Researcher: How can a nanobody grip a helical surface where small, greasy patches lie among charged and polar side chains? The target is a nucleotidyltransferase domain-containing protein from a Chloroflexaceae bacterium.

Its sequence is: MMVQVQYNFEYILAQNKALRPPLQEQRRARRARYDEARQLARDGAALLKAQFGIERVLLVGSLLHFEQFRLNSNINLAVWGLNSRDYVRAAHALQRFGSDILFDLGMMEQADPYLQMALEIEGLEL

The starting nanobody, numbered sequentially rather than by an antibody scheme, is: QVQLVESGGGLVQAGGSLRLSCAASRSDLEIALWGWYRQAPGKQRELVADIFSSGRTFYADSVKGRFTIARDNAKNTAYLQMNSLKPEDTAVYYCNAVPVDSPSGPLWGQGTQVTVSS

Folding the sequences together gives this model.
Amino acid sequence: MMVQVQYNFEYILAQNKALRPPLQEQRRARRARYDEARQLARDGAALLKAQFGIERVLLVGSLLHFEQFRLNSNINLAVWGLNSRDYVRAAHALQRFGSDILFDLGMMEQADPYLQMALEIEGLEL
Amino acid sequence: QVQLVESGGGLVQAGGSLRLSCAASRSDLEIALWGWYRQAPGKQRELVADIFSSGRTFYADSVKGRFTIARDNAKNTAYLQMNSLKPEDTAVYYCNAVPVDSPSGPLWGQGTQVTVSS
Repeated sequence: MMVQVQYNFEYILAQNKALRPPLQEQRRARRARYDEARQLARDGAALLKAQFGIERVLLVGSLLHFEQFRLNSNINLAVWGLNSRDYVRAAHALQRFGSDILFDLGMMEQADPYLQMALEIEGLEL
Repeated sequence: QVQLVESGGGLVQAGGSLRLSCAASRSDLEIALWGWYRQAPGKQRELVADIFSSGRTFYADSVKGRFTIARDNAKNTAYLQMNSLKPEDTAVYYCNAVPVDSPSGPLWGQGTQVTVSS
């Protein structure tokens, strides 16, 4: 199954409809949240490696590139070596950062080989 | 080879304080996460505190308000200030580090004994 970050059409419309602030201000808000999300992704990867024995963590989805990132974007992490019985515990551990930016955690072993290849080509090793 | 060297353990009376230090043997290694763990005889190793490169911290409930974790990136060193020590804090304390670029997983120290007498 492909790990996807989907751009919700309704989200895009709501952003355009709710406010049309100066372009510079909109860009600053997205940049600030993007930088926060990228730091959280690094922290989350380190936590997974330290507490779950994970050696590889891949950042995927819209957080890879600022121009794709939106205010409601999630942090999508794909991992190798996470036992499925530990999945819920790992996902809960990531929540302790207390941010309103959500993590989506995917296990690479559950993806078919074509999806794995696509994610490895597109993703960023953390 | 990168090694973590713990220091600062020892014997202390209940109510006392100790400061543990953990230094990486290489100063050019960027650490994403420092952690302190402890293991008492017959028990599983447990996380005591960790600190991320972002400055975010976590503390086990049993040590909140008594222990403080800190890091000094210039010295590639982590510290655990342990105040109001109790006999149940007696354990071997291990430092742990996750380098930013390491595919081999976390580094572990050899451990330092902390003994709190009543």

Modeller: Every structure and effect on binding here comes from computation, not experiment. At the start, the binder's CDR2 loop covers target Leu47 and Phe97 and forms salt bridges with target Asp43 and Arg96. CDR1 and CDR3 meet around target Ala46.

Researcher: With binder Ala32 to Gly and Phe52 to Tyr, does the candidate hold on as well as before?

Modeller: No, it is predicted to hold far less well. In CDR1, Ala32 only grazes target Ala46, while CDR2's Phe52 lies against target Asp43, Leu47 and Phe97. The variant has no reliable placement. A crowded hydroxyl or a looser backbone could be responsible.

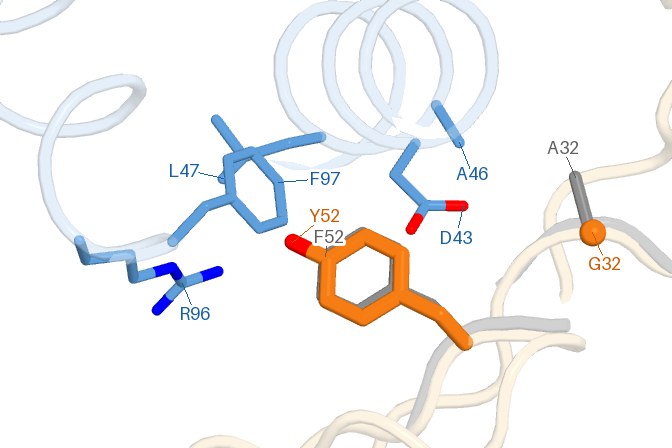
Binder Phe52 to Tyr and Ala32 to Gly, with old side chains gray, new ones orange, and target Asp43, Ala46, Leu47, Arg96 and Phe97 blue. The close-ups each come from a single predicted structure, whose polar contacts are dashed; the text counts only contacts that most of the models share.

Researcher: Is the interaction likely to be reinforced by binder Leu33 to Ala?

Modeller: No, the prediction is that it weakens. This CDR1 leucine rests on target Ala46, which alanine scarcely reaches. Such a small target residue probably needs a larger partner.

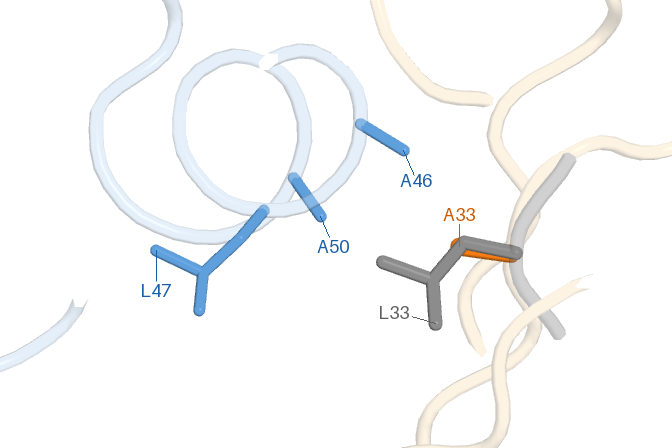
Binder Leu33 to Ala, with target Ala46, Leu47 and Ala50.

Researcher: Good or bad for binding: Ile31 to Phe in CDR1?

Modeller: Good, as modelled, and it becomes the best design so far. Isoleucine has no steady contact, whereas the ring meets target Arg42, plausibly because aromatic faces suit arginine's flat, charged end. Binder Val100 also reaches that arginine, and hydrogen bonds form from binder Ser53 to target Asp43 and from the binder's Pro99 backbone to target Lys49.

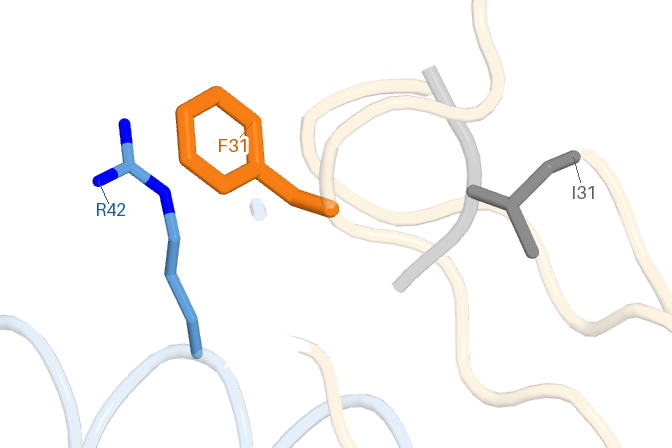
Binder Ile31 to Phe, with target Arg42.

Researcher: Does binding rise after Val100 to Glu in CDR3?

Modeller: No, predicted binding falls steeply. Valine nestles against target Arg42, Ala46 and Leu126, and the glutamate variant finds no dependable fit. Burying a charge in this partly greasy spot may cost more than the arginine can repay.

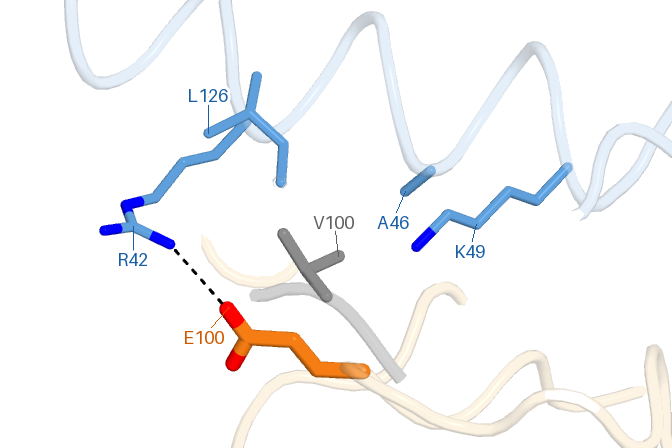
Binder Val100 to Glu, with target Arg42, Ala46, Lys49 and Leu126.

Researcher: Does the hold survive Val98 to His with Pro103 to His, both in CDR3?

Modeller: No, the computed hold is much weaker. Val98 sits against target Lys49 and Ala50, while Pro103 just brushes target Glu55 and Glu125. Neither histidine can be placed with confidence. Crowding at 98 is plausible, but the mutations aren't separated.

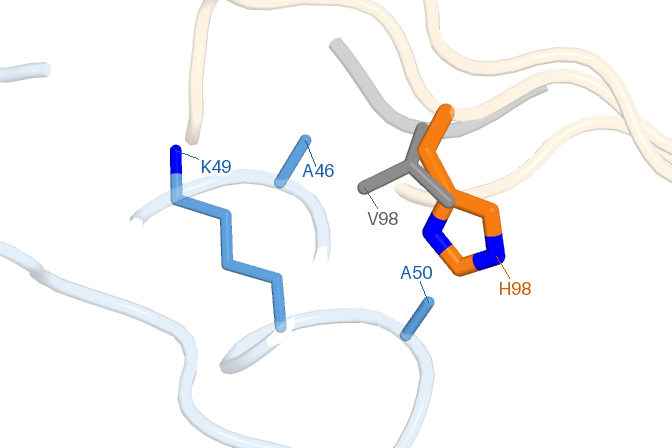
Binder Val98 to His, with target Ala46, Lys49 and Ala50.

Researcher: Is Ser54 to Ile in CDR2 likely to strengthen the interaction?

Modeller: No, it is expected to stay about the same, so serine remains. Both residues touch target Gln39 and hydrogen-bond to target Asp43, isoleucine through its backbone. Isoleucine also reaches target Leu40, and hydrogen bonds appear nearby, but binder Phe31 and Val98 lose packing, perhaps cancelling the gains.

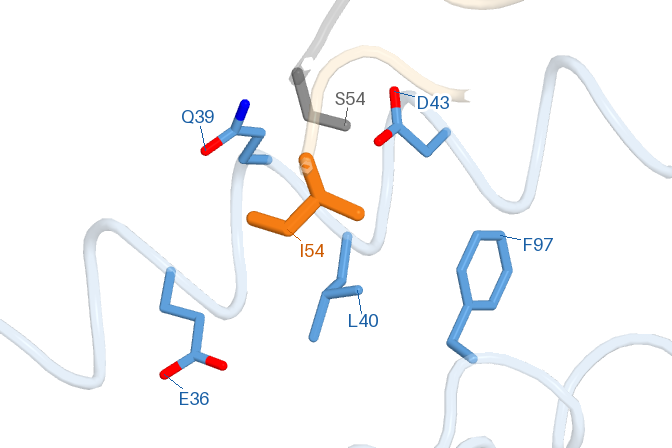
Binder Ser54 to Ile, with target Gln39, Leu40 and Asp43.

Researcher: Good or bad: binder Phe52 to Leu with Val98 to Ile?

Modeller: Very bad for predicted binding, with no trustworthy bound arrangement. Phe52 spans target Asp43, Ala46, Leu47 and Phe97, and Val98 meets target Lys49 and Ala50. Both replacements are hydrophobic, suggesting that shape matters at one or both positions.

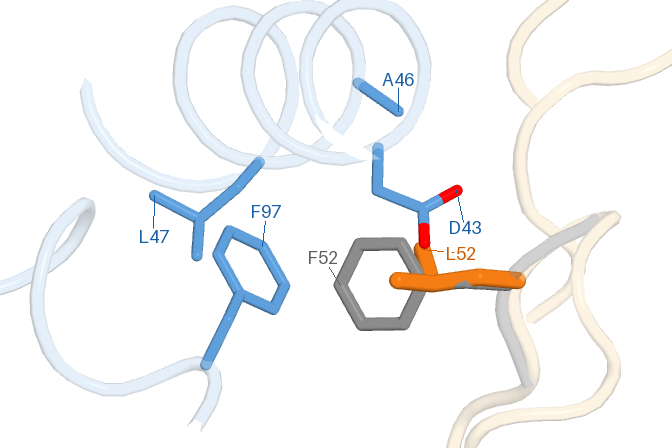
Binder Phe52 to Leu, with target Asp43, Ala46, Leu47 and Phe97.

Researcher: Does binder Phe31 to His raise binding?

Modeller: No, modelled binding stays flat, and Phe31 is kept. Histidine leans on target Arg42 too, so a smaller ring seems sufficient. A new hydrogen bond from binder Ser53 to target Gln39 brings no evident benefit.

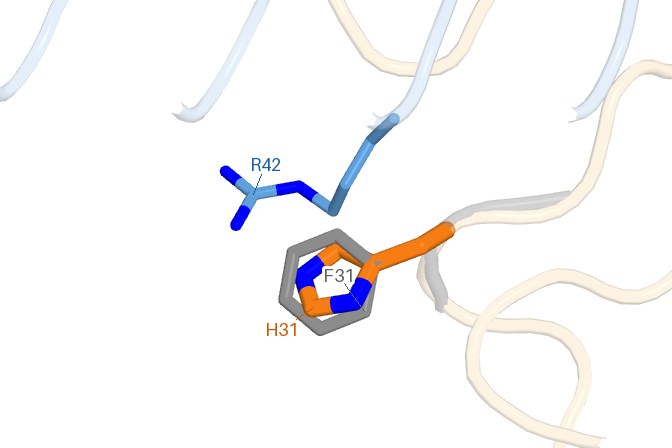
Binder Phe31 to His, with target Arg42.

Researcher: With Arg56 to Pro in CDR2, does the binder hold on as well?

Modeller: No, it is predicted to hold less well. Arginine lies along target Phe97 and hydrogen-bonds to its backbone. Proline cannot donate that bond and hardly reaches the residue. Binder Val100 also leaves target Leu126, and gains elsewhere apparently don't compensate.

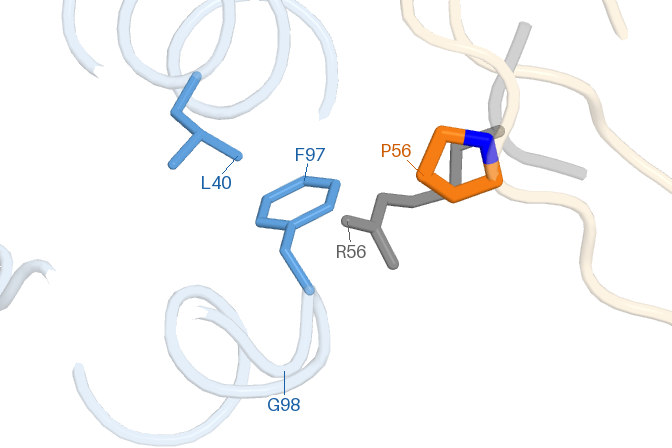
Binder Arg56 to Pro, with target Leu40, Phe97 and Gly98.

Researcher: Is binder Phe31 to Tyr likely to reinforce the interaction?

Modeller: No, the computed interaction is essentially unchanged, so phenylalanine stays. Either ring rests against target Arg42, and the hydroxyl finds no new partner.

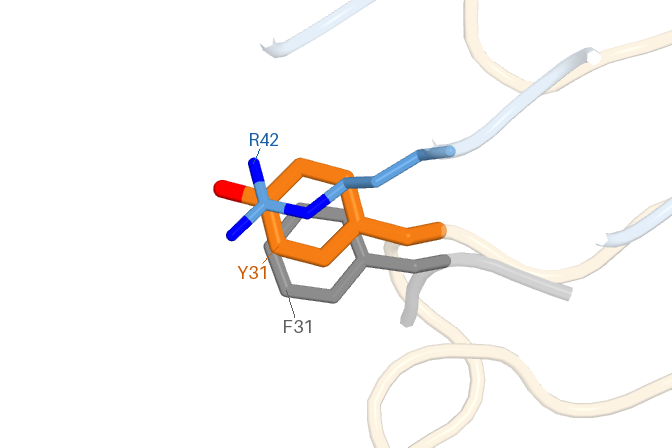
Binder Phe31 to Tyr, with target Arg42.

Researcher: Is binder Leu33 to Tyr good or bad for binding?

Modeller: Good, by prediction, and it joins Phe31 in the best design so far. Where leucine meets target Ala46, tyrosine covers target Ala50 and hydrogen-bonds to target Gln51, seemingly suiting a greasy patch with a polar edge. Binder Asp50 also bonds to that glutamine, and binder Pro106 settles on target Lys49 and Ala50. In exchange, the binder loses Phe31's packing and the Ser53 and Pro99 hydrogen bonds.

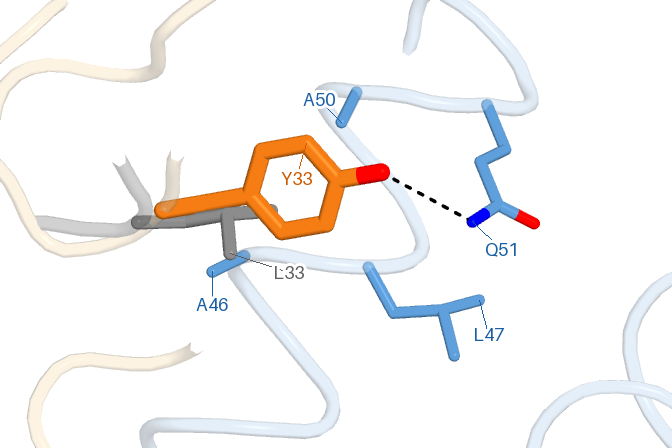
Binder Leu33 to Tyr, with target Ala46, Leu47, Ala50 and Gln51.

Researcher: Does binding rise after binder Tyr33 to Phe with Phe58 to Tyr?

Modeller: No, it is expected to fall. Phe33 still covers target Ala50 but lacks the bond to target Gln51. In CDR2, Tyr58 keeps the contact with target Arg96 but loses target Phe97. Either loss could matter.

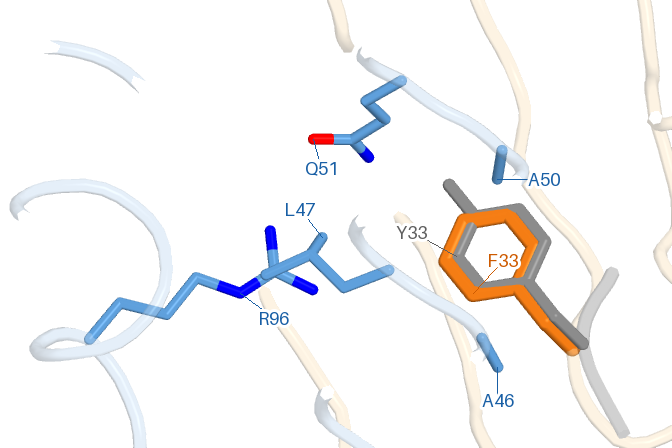
Binder Tyr33 to Phe, with target Ala46, Ala50, Gln51 and Arg96.

Researcher: Does the candidate with Ser102 to Ala in CDR3 hold on as well as before?

Modeller: Yes, about as well in the prediction, and serine stays. Serine skims target Lys49 and Glu55, while alanine's backbone hydrogen-bonds to that lysine without a clear payoff.

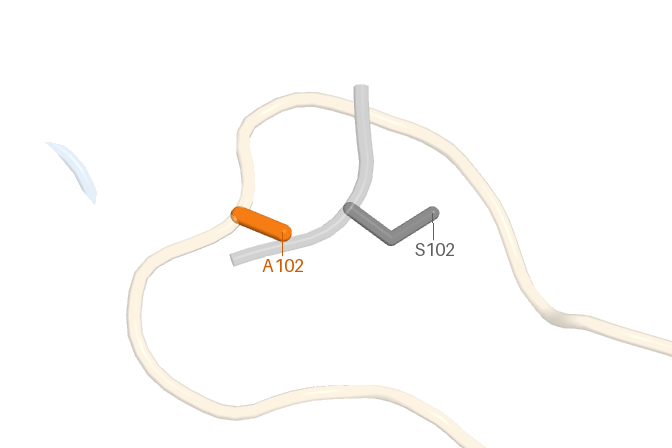
Binder Ser102 to Ala.

Researcher: Are Pro99 to Ile and Ser102 to Thr, both in CDR3, likely to reinforce the interaction?

Modeller: Yes, the modelled interaction strengthens, and both are carried forward. Position 99 has no steady target contact before or after. Thr102 replaces serine's glancing contacts with a backbone hydrogen bond to target Lys49. Binder Tyr33 gains target Ala46, binder Pro103 meets the target's Arg56, and binder Ser104 bonds backbone to backbone with target Glu55. The loop may sit better, though neither mutation can take sole credit.

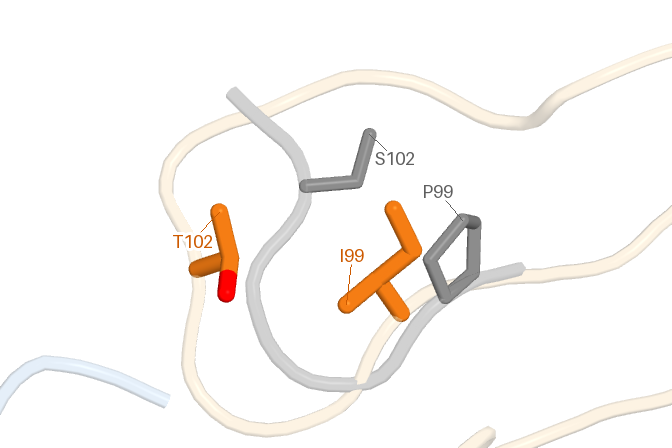
Binder Pro99 to Ile and Ser102 to Thr.

Researcher: Good or bad for binding: binder Thr102 to Gly?

Modeller: Bad, as computed. The backbone bond to target Lys49 persists, so the contacts don't explain it. Threonine may restrain a loop that glycine leaves too flexible.

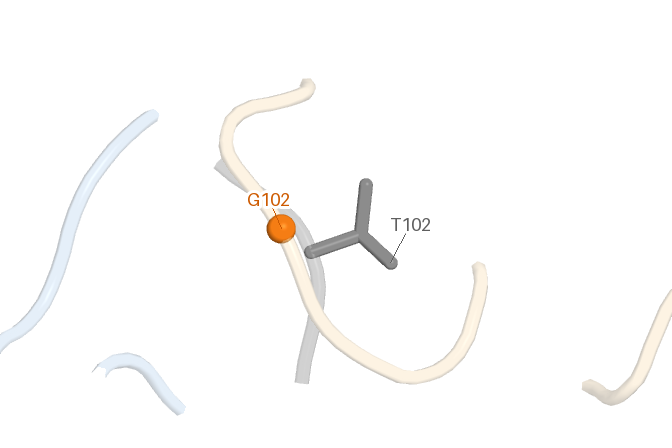
Binder Thr102 to Gly.

Researcher: Does binding go up with binder Tyr33 to Gly?

Modeller: No, predicted binding drops sharply. Tyrosine covers target Ala46 and Ala50 and bonds to target Gln51, whereas glycine makes no lasting contact, probably leaving that patch bare. Binder Pro103 also loses the target's Arg56.

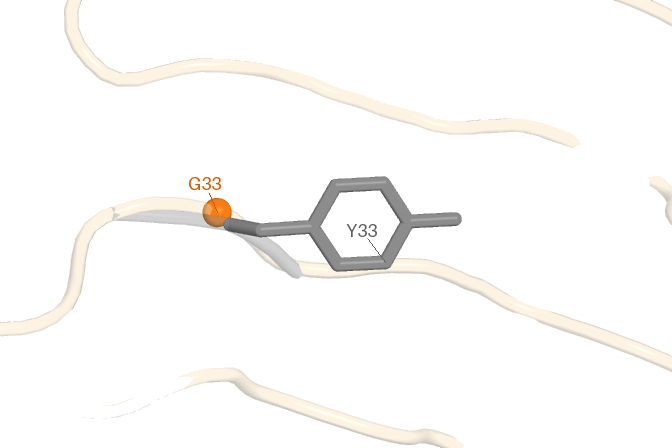
Binder Tyr33 to Gly.

Researcher: Does the binder hold on as well with Pro106 to Glu in CDR3?

Modeller: No, its expected hold is weaker. Proline fits against target Lys49 and Ala50, which glutamate merely grazes, forming no salt bridge. Binder Asn96 also loses its hydrogen bond to the target's Ala50 backbone. Compact packing seems more useful here than an opposite charge.

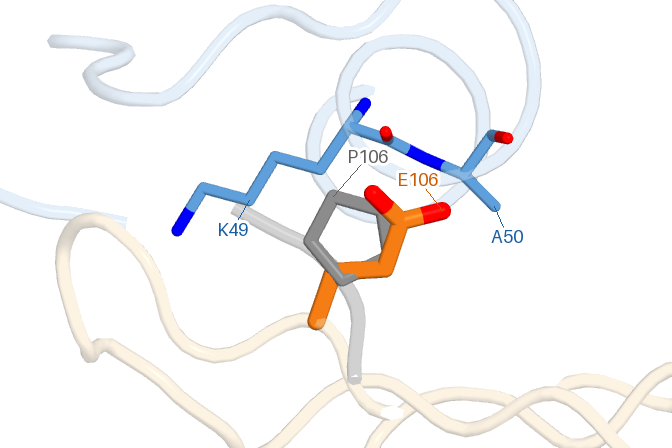
Binder Pro106 to Glu, with target Lys49 and Ala50.

Researcher: Which design comes out best overall?

Modeller: The one combining Ile31 to Phe, Leu33 to Tyr, Pro99 to Ile and Ser102 to Thr. It is predicted to bind far better than the start, with a confidently modelled interface.

Its sequence is: QVQLVESGGGLVQAGGSLRLSCAASRSDLEFAYWGWYRQAPGKQRELVADIFSSGRTFYADSVKGRFTIARDNAKNTAYLQMNSLKPEDTAVYYCNAVIVDTPSGPLWGQGTQVTVSS

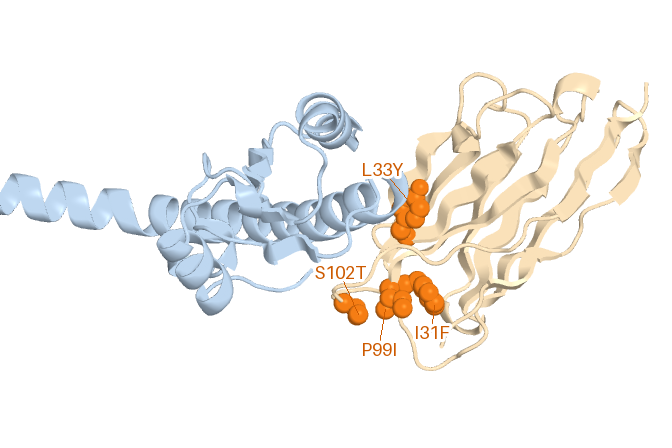
The final complex, with the target pale blue, the binder pale orange and side chains that differ from the start as orange spheres.

Researcher: So what does this target want from a binder?

Modeller: The predictions favor close packing over the target's Ala46 to Ala50 stretch, with polar bonds around it. On the binder, that means a large ring able to hydrogen-bond at 33, phenylalanine at 52, and compact nonpolar residues at 98 and 106, though 52 and 98 change only in paired mutations. Binder Asp50 and Arg56 supply the charges facing target Arg96 and Asp43, respectively. In CDR3, the predictions favor Ile99 with Thr102, accompanied by backbone bonds to target Lys49 and Glu55. Binder position 31 accepts several aromatic rings, although its contact is absent from the final interface.

They disfavor shrinking binder position 33, proline at 56, glycine at 102, and glutamate at 100 or 106, even with a positive target residue close by.